The target is a SWIM-type domain-containing protein from unclassified Bacteroidota.

Target sequence: MSNARPNLTEAAIRERTAGGSFERGERYFENDAVQHVTVHPDDDELEAQVQGSETLPYTVTVAYTDDGSVEEAECTCPYHAGSWCKHIVAALLAHLRDARQQETSRLASLLDGMDRDQLASLVKRLAARDPRVVEWLEEERGA

Starting minibinder: QYYYNYYYYYRRYRFYRQYRLYLRRIYRMWLIAKRSGLNPKKAERYKRRYYRALARFYYYFYQ

In silico complex, binder last:
Amino acid sequence: MSNARPNLTEAAIRERTAGGSFERGERYFENDAVQHVTVHPDDDELEAQVQGSETLPYTVTVAYTDDGSVEEAECTCPYHAGSWCKHIVAALLAHLRDARQQETSRLASLLDGMDRDQLASLVKRLAARDPRVVEWLEEERGA
Amino acid sequence: QYYYNYYYYYRRYRFYRQYRLYLRRIYRMWLIAKRSGLNPKKAERYKRRYYRALARFYYYFYQ
Repeated sequence: MSNARPNLTEAAIRERTAGGSFERGERYFENDAVQHVTVHPDDDELEAQVQGSETLPYTVTVAYTDDGSVEEAECTCPYHAGSWCKHIVAALLAHLRDARQQETSRLASLLDGMDRDQLASLVKRLAARDPRVVEWLEEERGA
Repeated sequence: QYYYNYYYYYRRYRFYRQYRLYLRRIYRMWLIAKRSGLNPKKAERYKRRYYRALARFYYYFYQ
């Protein structure tokens, strides 16, 4: 019912932009222009305040489908092309960073206190559930 | 007061106008979803979005 973690990638965001808007959105994100990101899971929606050139921030609203892809995105800025503005990009990048950090922290908590043998056993059990684990391990060791 | 910044008032008015258009868009999408009756979840989404945006509009321009 609720979708607190949309299925979103930087590639998917870039596909929705035109003209350098993705790169400009990255710069906005990197310069801390995204002030607030609020998730409304009952609506499958996020909302963000993004500081642009005006004295008040723009509001970005993004709604997700049941599978977590972006259904719609809008911004109060004057940009009205059929593609996403830099403010939408910045808001989504801020959300992606927070989601990744939360998952990394959760993973660290799950692994805390395990010794080498316990970690090896865990990895073997995960590989038994999903053989892609072996493929991912090969990629990491060959990097 | 005779100390004013033309660009401040112009930019604030433009922002106000764009925000009013934003409110109108959400309100219209809410009514469309409500009238259709086929998307009660979507109607609730736009209703809640509208009232959040209205509260923020009040905060920006009337407080």

Every structure and binding outcome here is computed rather than measured.

We begin with F15A+Q18L+E44M+Y46L. Think of this set as a predicted downgrade to binding. The binder's Phe15 lies against target Glu54, Leu56, Pro57 and Tyr58, whereas alanine only grazes Leu56. Leucine at 46 gives up tyrosine's hydrogen bond and packing with target Glu72. Binder positions 18 and 44 offer little contact either way, so the missing rings are the likelier cause.

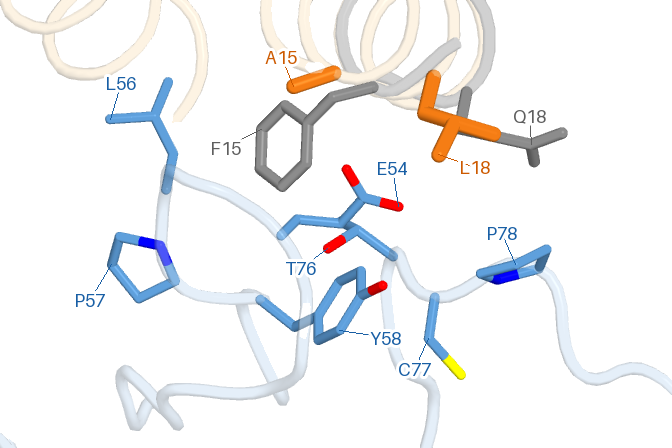
F15A and Q18L near target Glu54, Leu56, Tyr58 and Pro78, with old side chains gray, new ones orange and target residues blue. In every panel, a dashed line is a polar contact in that particular model; only those that persist from model to model count as bonds in the text.

The binder with F15Q+Y22F+I26V+R56L should bind less avidly than the working design, still our starting sequence. Gln15 keeps target Glu54 and Leu56 but lets go of Pro57 and Tyr58. Phe22 lacks the hydroxyl that bonded to target Thr61, and leucine cannot replace binder Arg56's salt bridge to target Glu47. Position 26 stays peripheral. We cannot yet apportion the blame.

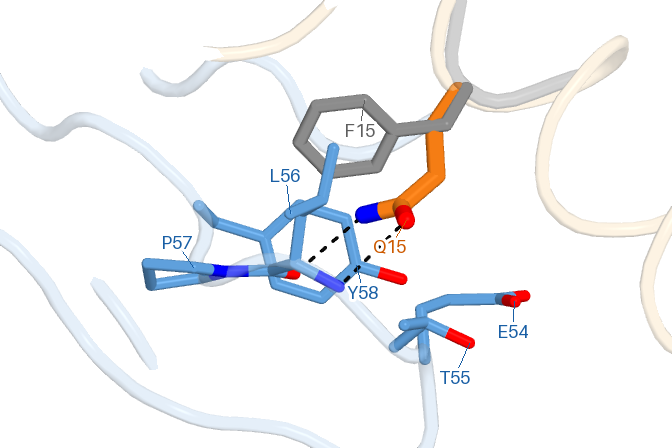
F15Q beside the target stretch from Glu54 to Tyr58.

Against the working design, Y4Q+F15Q is predicted to leave binding about the same. Binder position 4 has no lasting contact before or after. Gln15 again covers less surface than phenylalanine, but its hydrogen bond to the backbone of target Leu56 may compensate. That suggests the previous loss involved the other mutations. Neither change is kept.

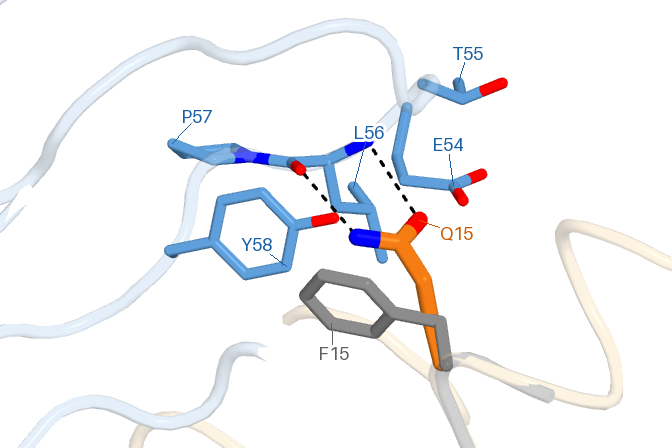
F15Q with target Glu54, Thr55, Leu56, Pro57 and Tyr58.

Taken as a pair, Y22F+E44L appears to favor binding in the prediction. The binder's ring at 22 loses its hydrogen bond to target Thr61, stays against Glu74 and Thr76, and now reaches Thr59, so the hydroxyl looks dispensable. Leu44 makes no stable contact, but it removes a negative charge near target Asp43, and binder Arg45 gains a salt bridge to target Glu72 as binder Arg49 loses one to Glu74. Either mutation could be responsible, and both enter the working design.

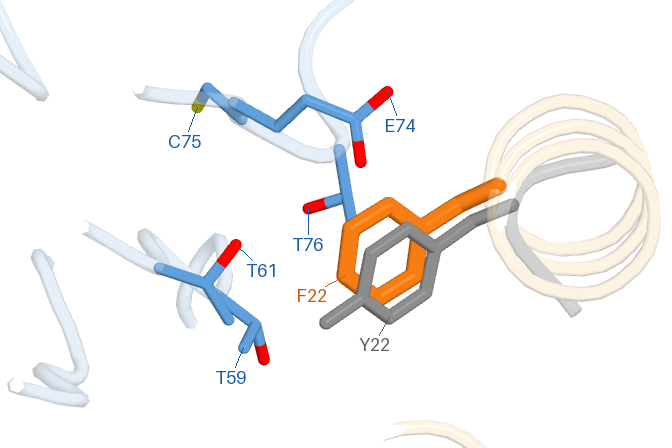
Y22F among target Thr59, Thr61, Glu74, Cys75 and Thr76.

As a result of F15V+F22M, much of the predicted affinity is lost. Of its former target partners, binder position 15 keeps only Glu54, and position 22 only Thr76. Both replacements are hydrophobic, so greasiness alone seems insufficient: short valine and flexible methionine do not cover what the flat rings did.

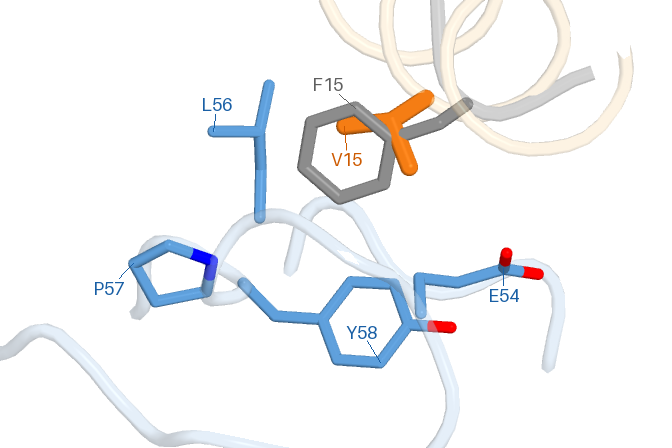
F15V facing target Glu54, Leu56, Pro57 and Tyr58.

For R48M+R52E+R56N+F61M, the predicted verdict is strongly affinity-reducing. The variant has no reliable placement, so we can read only what is removed. Binder Arg48, Arg52 and Arg56 form salt bridges across target Asp43, Glu45 and Glu47, and binder Phe61 rests on target Leu56. Stripping those positive charges and offering a glutamate to an acidic patch probably turns attraction into repulsion.

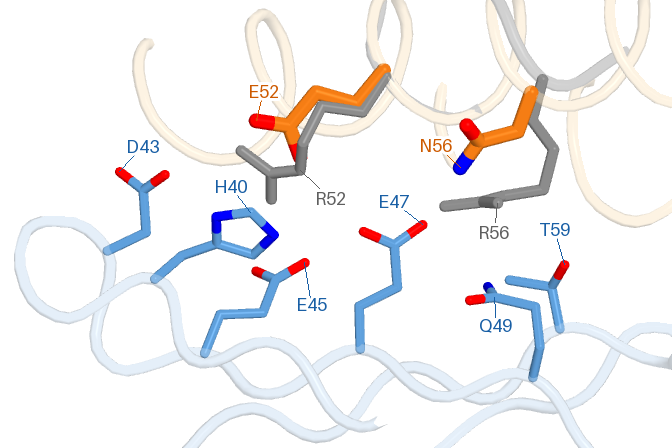
R52E and R56N, with the variant laid onto the earlier design's pose, near target His40, Asp43, Glu45 and Glu47.

Think of Y19I+F22D as a large predicted downgrade. Binder position 19 moves from target Thr76 to Leu56, while Asp22 keeps Thr76 but loses Thr59 and Glu74. A carboxylate near Glu74 is plausibly unwelcome. Some hydrogen bonds appear elsewhere, but binder Arg11 and Phe15 lose contacts with target Glu54.

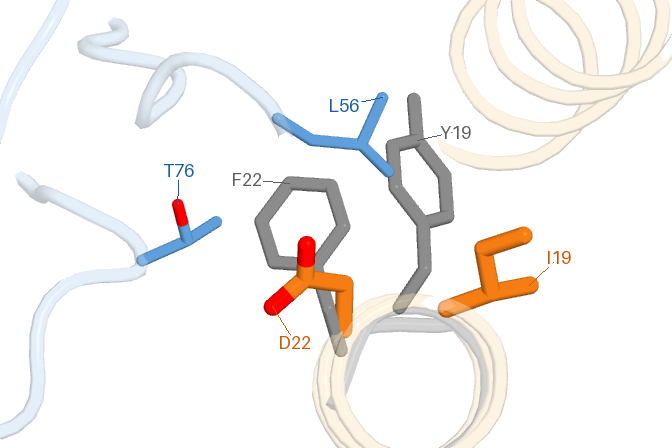
F22D and Y19I by target Leu56 and Thr76, with the old binder laid onto the new pose.

The binder with Y19K+R49Y should bind far less avidly than the working design, and no dependable pose emerges. Binder Tyr19 had leaned on target Thr76, while Arg49 had paired with target Glu45 and Glu72 and rested against Thr61. Tyrosine cannot make those salt bridges, and a positive charge added on the other helix apparently does not substitute.

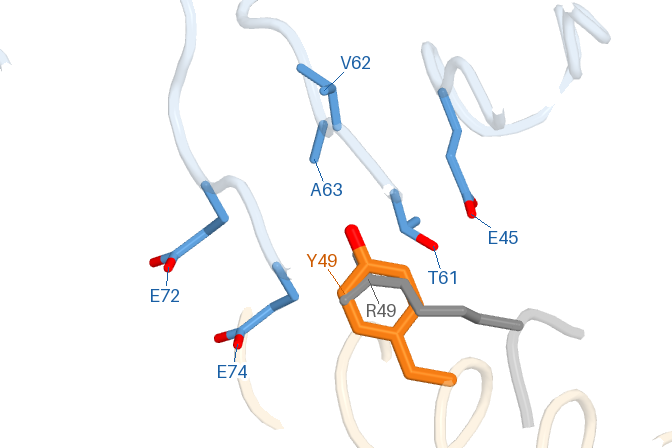
R49Y near target Glu45, Thr61, Glu72 and Glu74.

Against the working design, Q18P+M29K is predicted to make a poorer binder. Lys29 reaches target Glu72 and Glu74 with salt bridges where methionine had no lasting contact. Pro18 still touches target Pro78, but proline disrupts backbone hydrogen bonding in the middle of a helix. That may explain why binder Arg11, Phe15 and Phe22 all lose some packing.

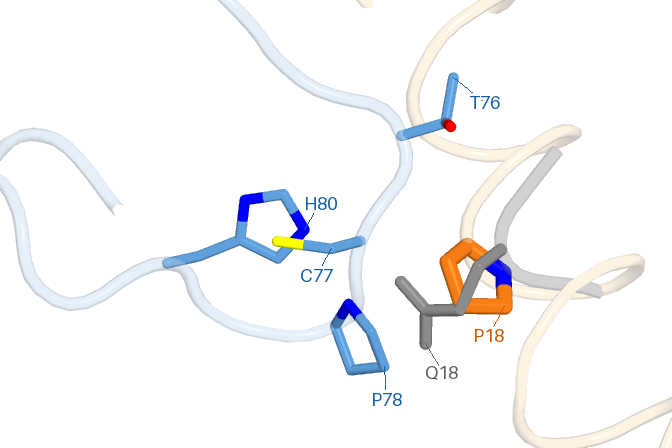
Q18P beside target Thr76, Cys77, Pro78 and His80.

Taken together, F15L+Y19P appears to disfavor predicted binding heavily. Neither new residue holds on to the target, so the binder's ring contacts with target Glu54, Leu56, Pro57, Tyr58 and Thr76 at these positions disappear. Binder Arg11 also releases Glu54. Again we have a proline inside the first helix, and distortion may compound the lost packing.

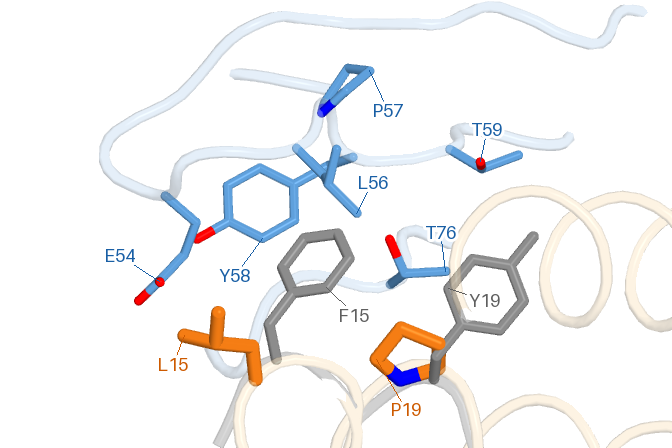
F15L and Y19P opposite target Glu54, Leu56, Tyr58 and Thr76.

As a result of Q18S+R56I, predicted affinity is neither clearly gained nor lost. Binder Ser18 trades glutamine's packing on target Pro78 for hydrogen bonds to the backbone of Thr76 and Cys77. Ile56 surrenders arginine's salt bridge to target Glu47 and only brushes that area. A gain may be cancelling a loss, or both may be small. The working design stays put.

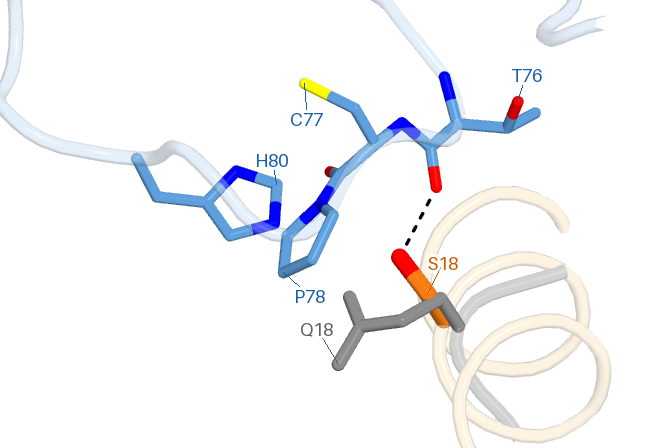
Q18S next to target Thr76, Cys77, Pro78 and His80.

For R45E+R52M, the prediction reads sharply affinity-reducing, with no trustworthy pose. Binder Arg45 had formed salt bridges with target Glu71 and Glu72. Arg52 had engaged target Asp43, Glu45 and Glu47 and hydrogen-bonded to His40. Reversing one charge and erasing the other probably undoes the second helix's attraction to this acidic face.

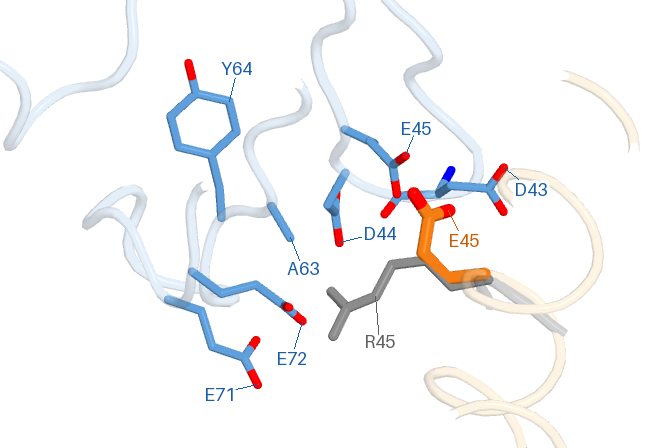
R45E, with the variant laid onto the earlier design's pose, among target Asp43, Glu45, Glu71 and Glu72.

Think of R11K+R52V as a major predicted downgrade. Again the binder cannot be placed with confidence. Lysine preserves the charge of binder Arg11, though not the branched tip suited to bonding with target Ser53 and Glu54. Valine has neither the charge nor the reach of Arg52. Each variant lacking Arg52 has lost its pose, which implicates that residue, although it never changes alone.

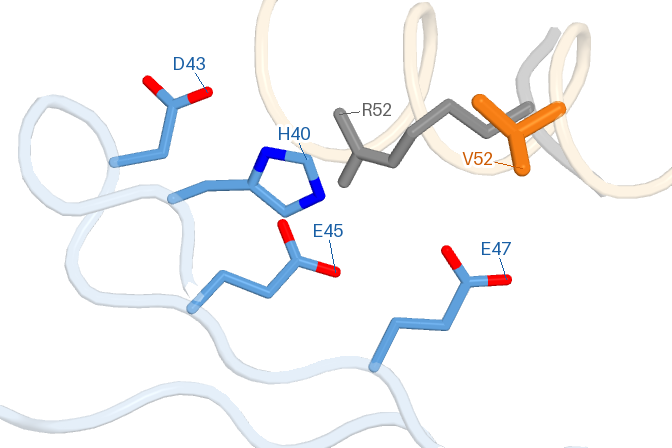
R52V facing target His40, Asp43, Glu45 and Glu47.

The binder with Q18S+Y19F+M29K+L38K should bind more avidly than the working design. Ser18 hydrogen-bonds to the backbone of target Thr76 while keeping contact with Pro78, and Phe19 holds Thr76 as tyrosine did. Lys29 again pairs with target Glu72 and Glu74, now without a proline at 18. Lys38 has no stable partner but adds positive charge to a binder approaching an acidic surface. Binder Arg11 and Arg14 lose their salt bridges to target Glu54, while the first helix gains packing along Cys75, Thr76 and Pro78. The credit belongs to the set, and all four mutations go forward.

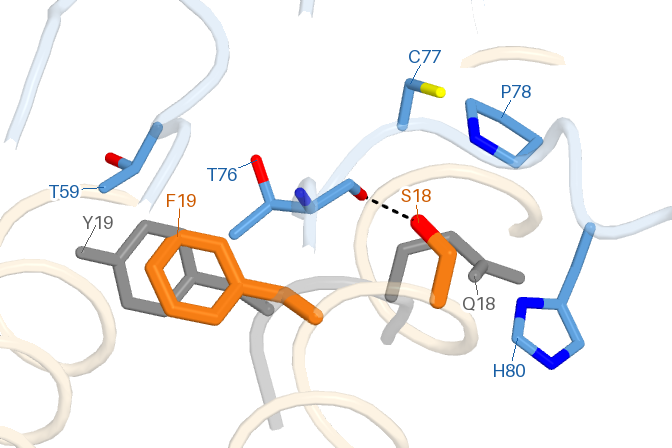
Q18S and Y19F near target Thr59, Thr76, Cys77 and Pro78.

Against the working design, Y6P+A53S is predicted to yield a better binder. Neither position has lasting contact with the target, before or after, so direct contacts do not explain this. Elsewhere, binder Arg25 and Arg45 gain hydrogen bonds to the backbone of target Cys75 and Tyr64 respectively, and binder Tyr60 settles against target Pro57. Pro6 sits near the start of its helix, where proline is easier to accommodate. We keep both mutations.

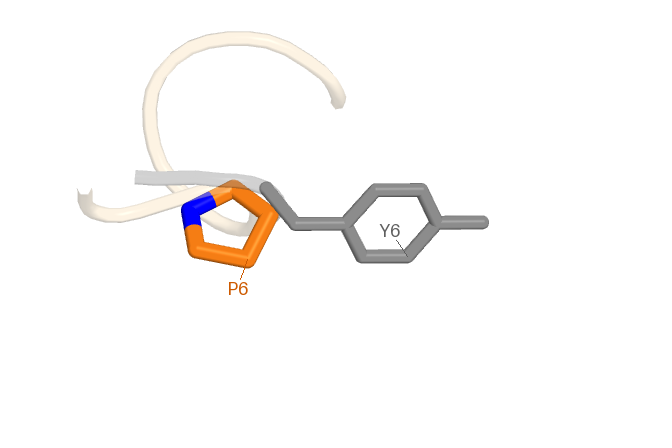
Y6P, with no target residue close enough to be drawn.

Taken as a group, F15V+F22Q+R25L+K29H appears to disfavor binding severely in the model. Binder Val15 retains only target Leu56, and Gln22 only Thr76, albeit with a hydrogen bond. Leu25 and His29 give up the salt bridges to target Glu74, and position 29 loses Glu72 as well. The pose shifts, and binder Ser18 leaves Thr76 and Pro78. The first helix has probably shed too much packing and charge at once.

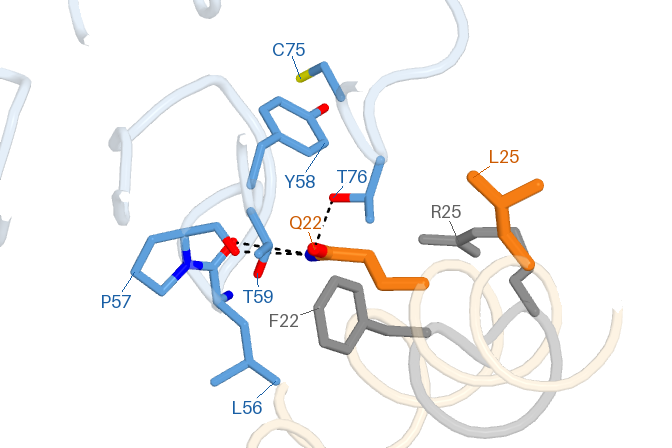
F22Q and R25L near target Leu56, Thr59, Cys75 and Thr76, with the old binder laid onto the new pose.

As a result of R11N+F19L, a great deal of predicted affinity is lost. The shorter Asn11 touches target Glu54 but misses arginine's hydrogen bond to the backbone of target Ser53. Leu19 scarcely reaches target Thr76, and binder Phe15 comes away from Glu54 and Thr76 too. The long arginine and the ring may both help seat this helix.

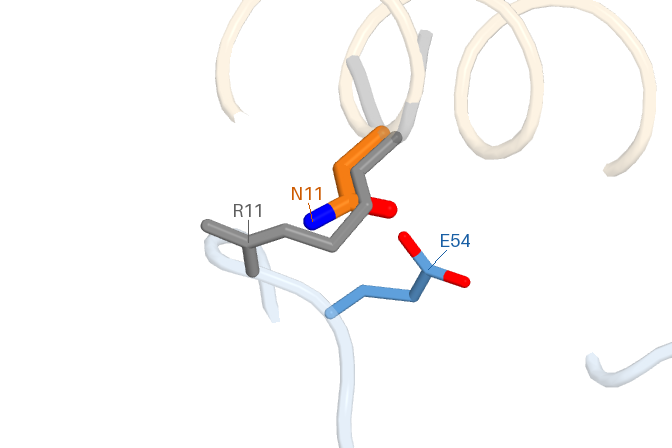
R11N beside target Glu54, with the old binder laid onto the new pose.

The best design overall therefore carries Y6P+Q18S+Y19F+Y22F+M29K+L38K+E44L+A53S. It is predicted to bind far better than the starting sequence, with a confidently modelled interface.

Its sequence is: QYYYNPYYYYRRYRFYRSFRLFLRRIYRKWLIAKRSGKNPKKALRYKRRYYRSLARFYYYFYQ

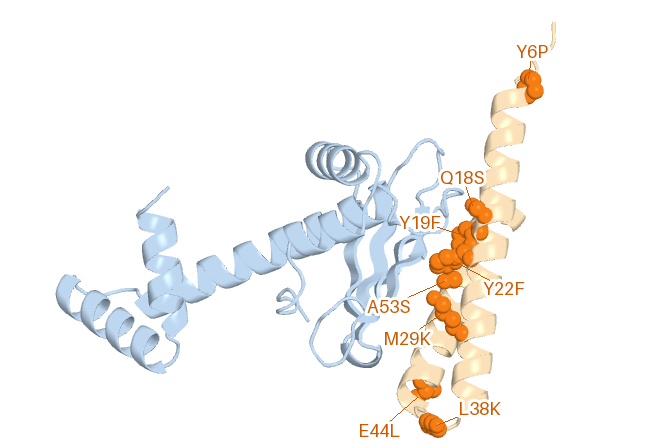
The whole final complex, with the target pale blue, the binder pale orange and side chains that differ from the start as orange spheres.

So what does this target want? The predictions favor long, positively charged side chains along the binder's second helix. Arg45, Arg49 and Arg52 meet target Glu71, Glu72, Glu45 and Glu47, supported by Lys41, Lys42 and Arg48. Binder Tyr46 adds a hydrogen bond to target Glu72, and Tyr60 covers target Leu56 and Pro57. Binder position 56 seems more forgiving.

On the first helix, they favor aromatic rings at 15, 19 and 22, lying over the target's surface from Glu54 to Tyr58 and from Glu74 to Thr76, although glutamine is tolerated at 15 in the starting design. They also favor Arg11 and a small Ser18 for hydrogen bonds to the target's backbone, and Arg25 and Lys29 for target Glu74 and Glu72.

They argue against neutralizing or reversing the central arginines, placing acidic residues opposite the target's carboxylates, swapping the first helix's rings for aliphatic side chains, and putting proline in mid-helix. Since every step changes several residues, these preferences are inferences from combinations.